Nanobody substitutions against a DUF4180 protein

The target was a DUF4180 domain-containing protein from Treponemataceae.

Target sequence: METREFNIQGIRILEILDEDLILNGPQDLLDIVSDYSIKRIVFRKEQITGDFFDLSTGLAGEILQKASNYKLYIGIVGDFENLESKSLRDFIWESNQTRQIVFKKTVKEVLRAFVK

Starting nanobody, numbered sequentially along the chain: QVQLQESGGGLVQAGGSLRLSCAASGSTSSIFQVGWYRQAPGKLRELVAAIFRSGEIVYADSVKGRFTISRDNAKNTVYLQMNSLKAEDTAVYYCNAWSFISGGVDFYWGQGTQVTVSS

All structures and binding outcomes here were computed, not measured, with each verdict resting on a predicted interface.

The first candidate carried F32M in CDR1, and predicted binding deteriorated relative to the starting design, the initial reference. The binder's F32 had rested against target D90 and F91, whereas methionine reached E94 instead. Giving up an aromatic partner for F91 may have been costly here, though contacts also shifted around CDR2.

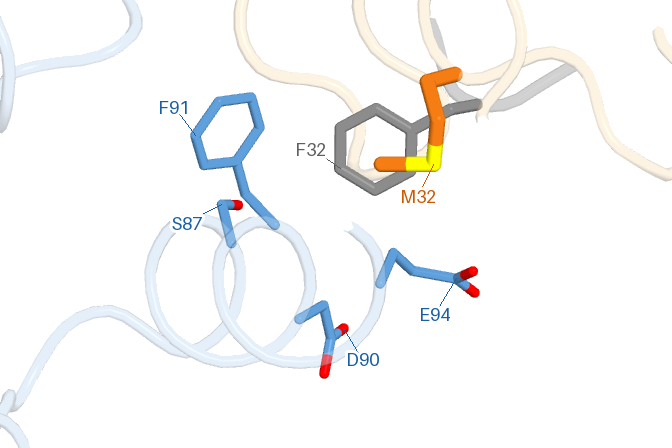
F32M beside target D90, F91 and E94, with the old side chain gray, the new one orange and target residues blue. Here and below, any dashes link polar atoms that lie close in one sampled model; a bond that most other predictions lack is treated as absent in the text.

The modeled complex suggested that G104Q with F107S, both in CDR3, hardly changed binding. Position 104 remained at the fringe of target T98 and Q100. Serine at 107 gave up phenylalanine's contact with target L64, kept Q65 and made a backbone hydrogen bond to S68. Gains and losses may have balanced, and the reference stayed.

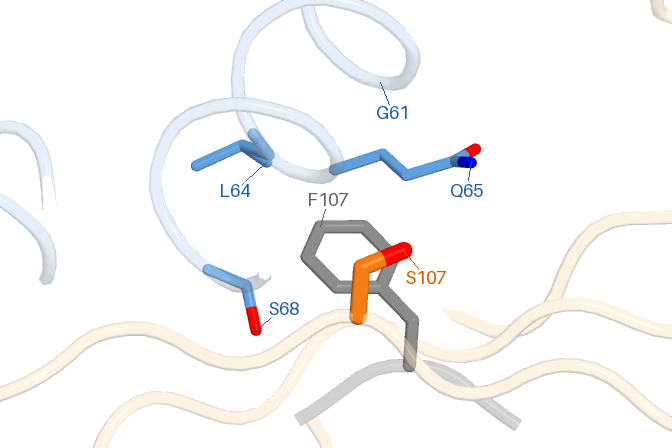
F107S with target G61, L64, Q65 and S68.

Introducing F32W and F107L sharply decreased predicted affinity. Tryptophan touched target F91 and E94 instead of D90 and F91, while leucine traded target L64 for G61. The binder's S54 and E56 lost hydrogen bonds to target S87 and S85, respectively. The bulkier ring might have unsettled the fit, but this pair alone could not assign blame.

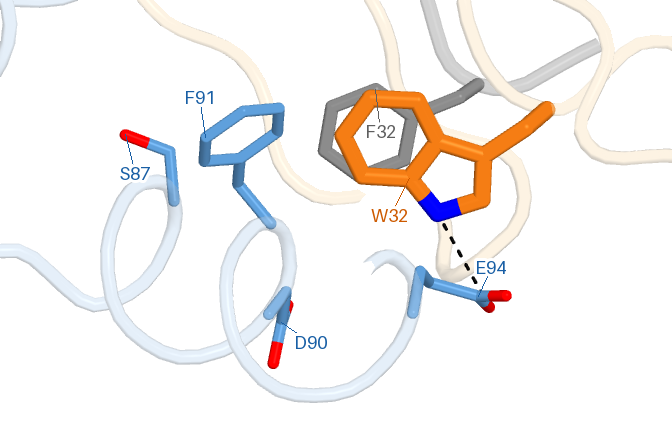
F32W with target S87, D90, F91 and E94.

Introduced together, G104R and F107Y were a setback for predicted binding. Arginine only grazed target T98, finding no salt bridge. Tyrosine kept target L64 and Q65 and added S68, while the binder's framework L47 lost target G58. These modest shifts did not clearly explain the decline.

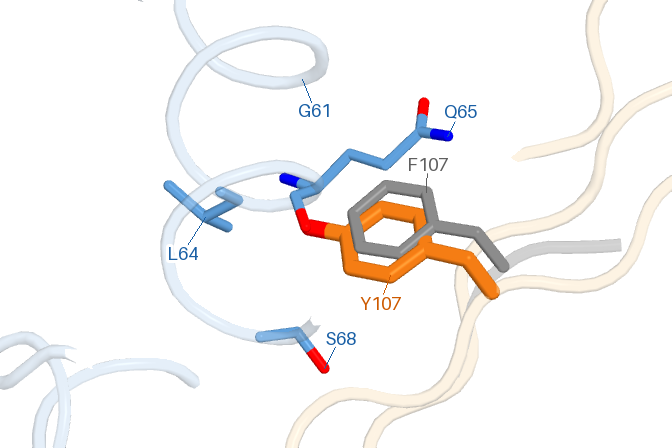
F107Y with target G61, L64, Q65 and S68.

F52Y in CDR2 with G103Y in CDR3 left the nanobody an equally good binder in the prediction. Tyrosine at 52 met target L55 and S87 just as phenylalanine had, and position 103 still only skimmed target T98 and Q100. Both sites apparently had room for the additions but little use for them, and neither was kept.

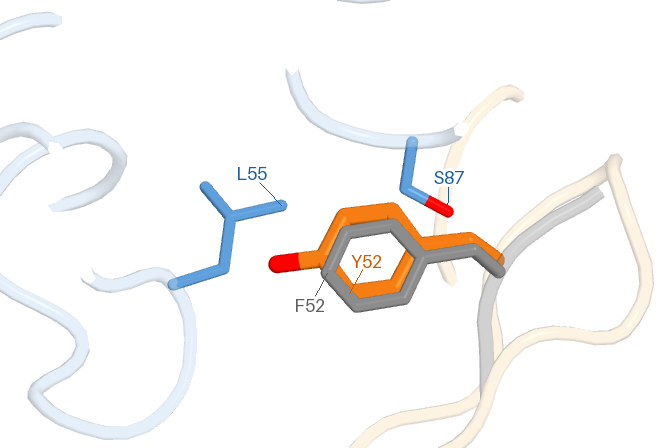
F52Y with target L55 and S87.

Predicted binding improved after F107L alone, making this candidate the reference. Leucine preserved the contacts with target L64 and Q65. Nearby, the binder's V105 gained a backbone hydrogen bond to target Q100, and its framework W109 gained a hydrogen bond to Q65. A compact hydrophobic side chain may have let these neighbors settle against the target. The result also pointed to F32W as the liability in the earlier pairing.

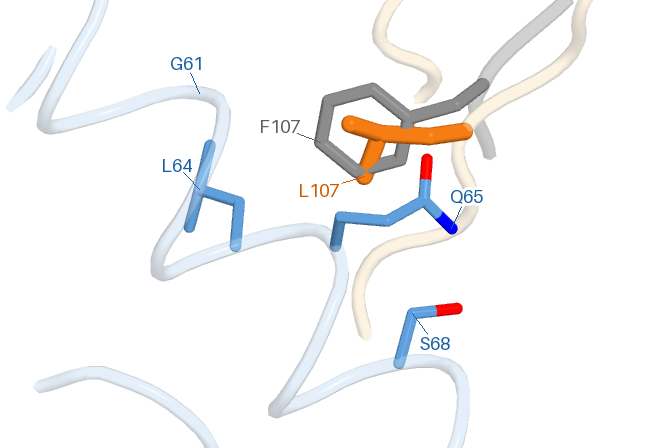
F107L with target G61, L64, Q65 and S68.

The model suggested that Y59F in CDR2 with I101T in CDR3 tightened binding, and both entered the reference. Position 59 only brushed target S56 before and after, while threonine at 101 lay loosely near target Q97 as well as T98. The binder's V105 gained packing against target T98, hinting at an indirect effect on the loop, but neither substitution could be credited individually.

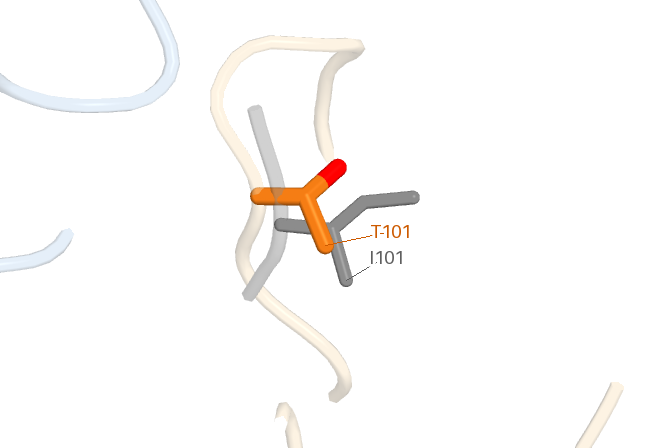
I101T, with no target residue close enough to be drawn.

Introducing F100Y into CDR3 decreased predicted affinity. The binder's F100 had nestled among target L64, F91, E94, S95 and T98. Tyrosine added a hydrogen bond to S95 but lost F91. In this setting, the polar bond apparently did not repay the cost of fitting a hydroxyl into a partly hydrophobic site.

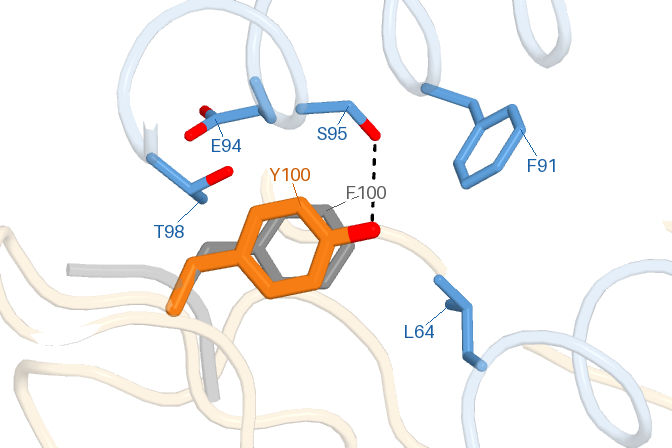
F100Y with target L64, F91, E94, S95 and T98.

Made together, F32M and the CDR2 substitution E56G were a predicted improvement, and the reference took on both. Methionine kept only target E94, releasing D90 and F91. Glycine gave up glutamate's packing against target K86 and S87 and its hydrogen bond to the S87 backbone, so the contacts did not explain the gain. Since F32M had hurt earlier, removing a negative charge in the vicinity of target D90 may have helped, but the background had changed and E56G was never tested alone.

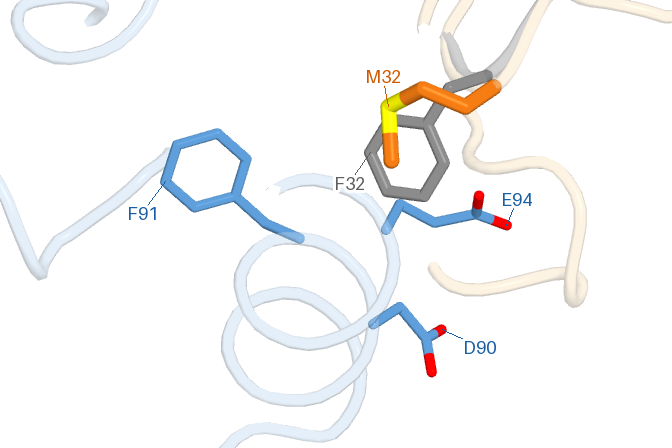
F32M with target D90, F91 and E94.

F52L with G104P left the nanobody a much weaker predicted binder, with no reliable placement on the target. The binder's F52 had lain against target L55 and S87, while G104 was peripheral. Leucine removed a flat aromatic surface and proline restricted the CDR3 backbone, and either could have been responsible.

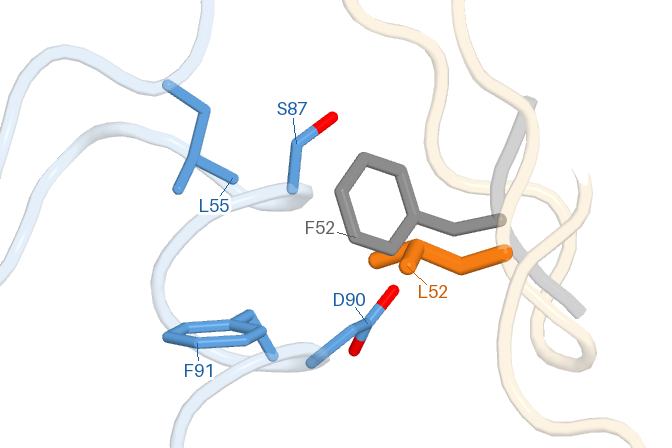
F52L with target L55, S87, D90 and F91.

Predicted binding deteriorated severely after W98F and F100L in CDR3, and the binding orientation became uncertain. The binder's W98 had covered target G61, L64 and F91, sharing the latter two with its F100. Shrinking both side chains plausibly left this hydrophobic patch between target helices poorly filled.

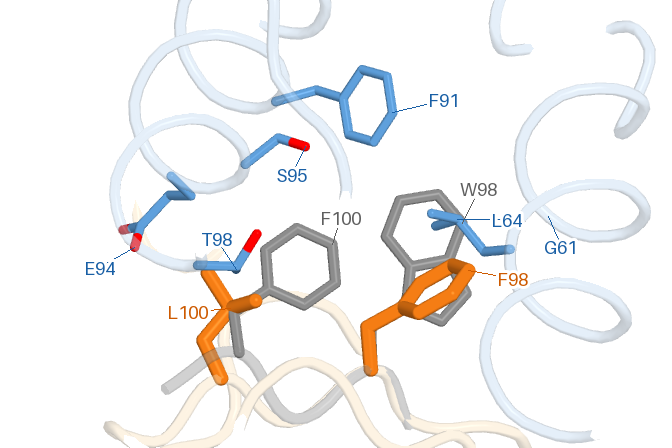
W98F and F100L, laid onto the earlier design's pose, with target G61, L64, F91, E94, S95 and T98.

The modeling suggested that F59W with V105P greatly loosened binding, and it yielded no trustworthy complex. The binder's F59 had been marginal, but V105 had touched target L64 and T98 and made backbone hydrogen bonds to S68 and Q100. Proline lacks a backbone NH and could have disrupted that arrangement, although the tryptophan could not be ruled out.

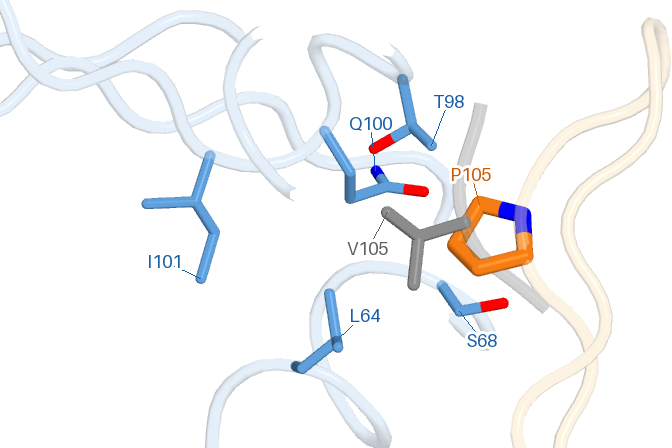
V105P with target L64, S68, T98, Q100 and I101.

Introducing V105I and D106A into CDR3 left predicted affinity about unchanged, so neither was kept. Isoleucine, branched near the backbone like valine, retained target L64, T98 and the hydrogen bond to Q100. It added packing against S68 and Q100 but lost the S68 hydrogen bond, perhaps an even trade. Position 106 stayed at the edge of target S68.

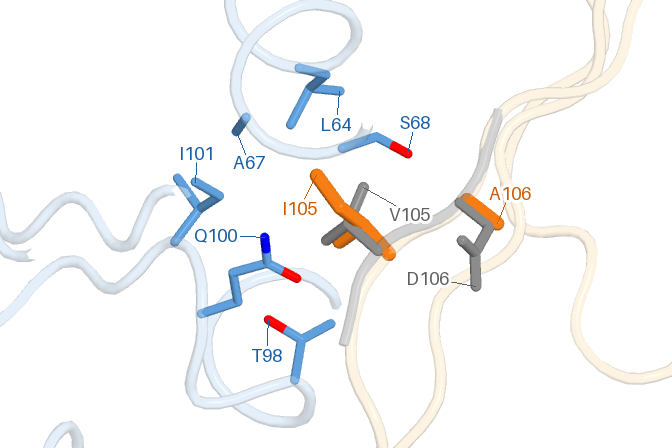
V105I and D106A with target L64, A67, S68, T98 and Q100.

Introduced as a pair, F100N and G104S were a neutral change for predicted binding, and the reference stood. Asparagine retained only target T98 from phenylalanine's broad footprint, but hydrogen-bonded to the backbone of Q97. The previously peripheral position 104 now bonded to target Y73, and the binder's F52 gained target D90 and F91, while its S54 lost a hydrogen bond to D90. A rearranged, more polar interface seemed to compensate for the missing ring.

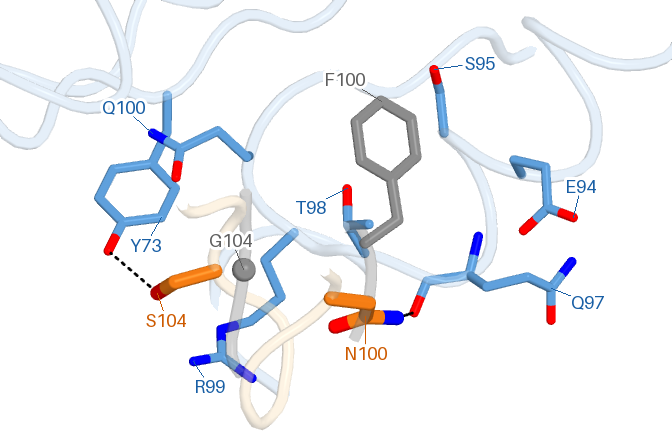
F100N and G104S with target Y73, E94, S95, Q97 and T98.

F52N with G56S left the nanobody a far weaker binder in the model, without a dependable docking position. Asparagine replaced the binder's ring against target L55 and S87 with a small polar group, and serine added a side chain where glycine had only skirted S87. Together with the tyrosine and leucine candidates, this suggested a preference for an aromatic residue at 52, though none isolated that position.

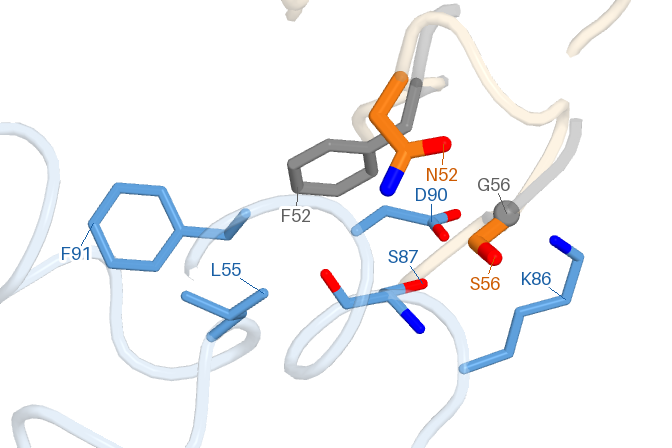
F52N and G56S, laid onto the earlier design's pose, with target L55, K86, S87, D90 and F91.

Predicted binding fell steeply after M32P and V105L. Proline still touched target E94, but leucine kept only L64, losing T98 and the backbone hydrogen bonds to S68 and Q100. The binder's W98 and F100 also lost target G61 and L64, respectively, despite some gains in CDR2. Leucine's different branching may have displaced CDR3, or proline may have distorted CDR1.

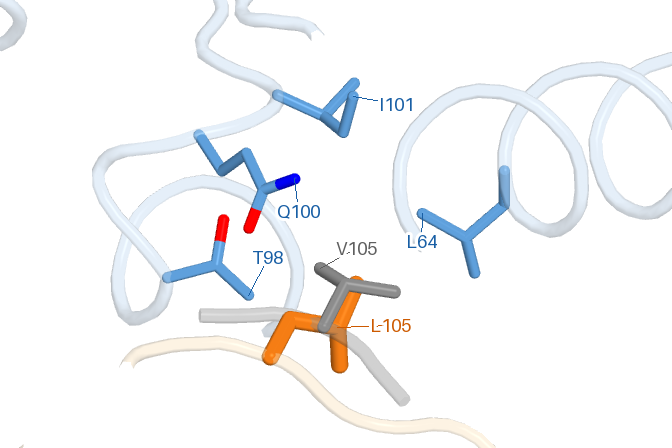
V105L with target L64, T98, Q100 and I101.

The prediction suggested that F100V alone drastically loosened binding, leaving the nanobody's position unresolved. Valine was probably too short to span target L64, F91, E94, S95 and T98 as the ring had. Unlike asparagine in the earlier pair, its side chain could offer no hydrogen bond in exchange.

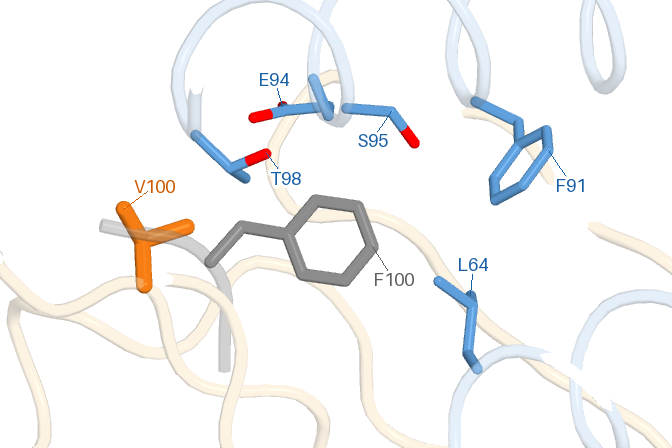
F100V with target L64, F91, E94, S95 and T98.

Introducing V58T in CDR2 and T101N in CDR3 greatly decreased predicted affinity, and no convincing complex emerged. The binder's V58 had sat against target L55 and S56, whereas T101 was only loosely near target Q97 and T98. Threonine would put a hydroxyl into a hydrophobic contact, a plausible cost, but an effect of asparagine on the loop was also possible.

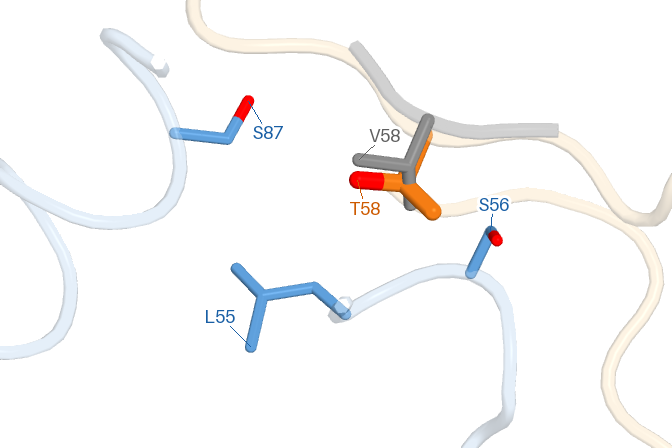
V58T with target L55, S56 and S87.

The best design overall carried F32M, E56G, Y59F, I101T and F107L. It had a confidently modeled interface and was predicted to bind far better than the start.

Final sequence: QVQLQESGGGLVQAGGSLRLSCAASGSTSSIMQVGWYRQAPGKLRELVAAIFRSGGIVFADSVKGRFTISRDNAKNTVYLQMNSLKAEDTAVYYCNAWSFTSGGVDLYWGQGTQVTVSS

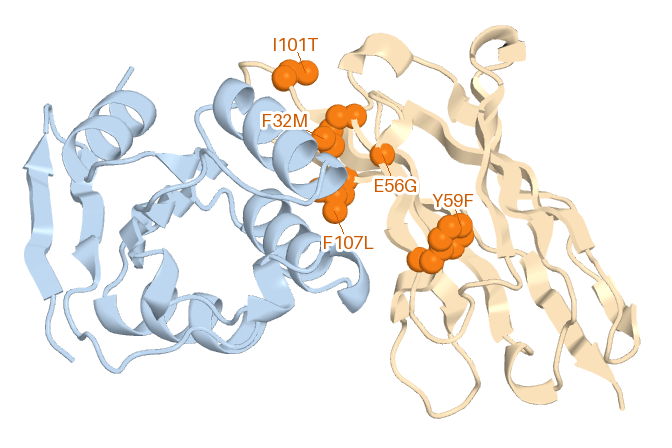
The final complex, with the target pale blue, the binder pale orange and side chains that differ from the start as orange spheres.

For this target, the predictions favor a hydrophobic CDR3, with binder W98 and F100 covering target L64 and F91, and a compact leucine at 107 against L64 and Q65. At binder position 105, they favor valine or isoleucine, with a backbone able to hydrogen-bond to target Q100. Around target L55, they favor an aromatic residue at binder position 52 and valine at 58. Polar contacts complete the modeled interface, including a salt bridge from binder R53 to target E94 and hydrogen bonds from binder S54 to target D90 and binder W109 to target Q65, although those binder residues were never varied. Methionine at 32 was favored only in the company of glycine at 56.

The predictions disfavor tryptophan at binder position 32, tyrosine at 100, and shrinking F100 without polar compensation. On the weaker evidence of paired substitutions, they also discourage prolines in CDR1 and CDR3, leucine at 105, a smaller ring at 98, and loss of the aromatic or hydrophobic character at 52 and 58.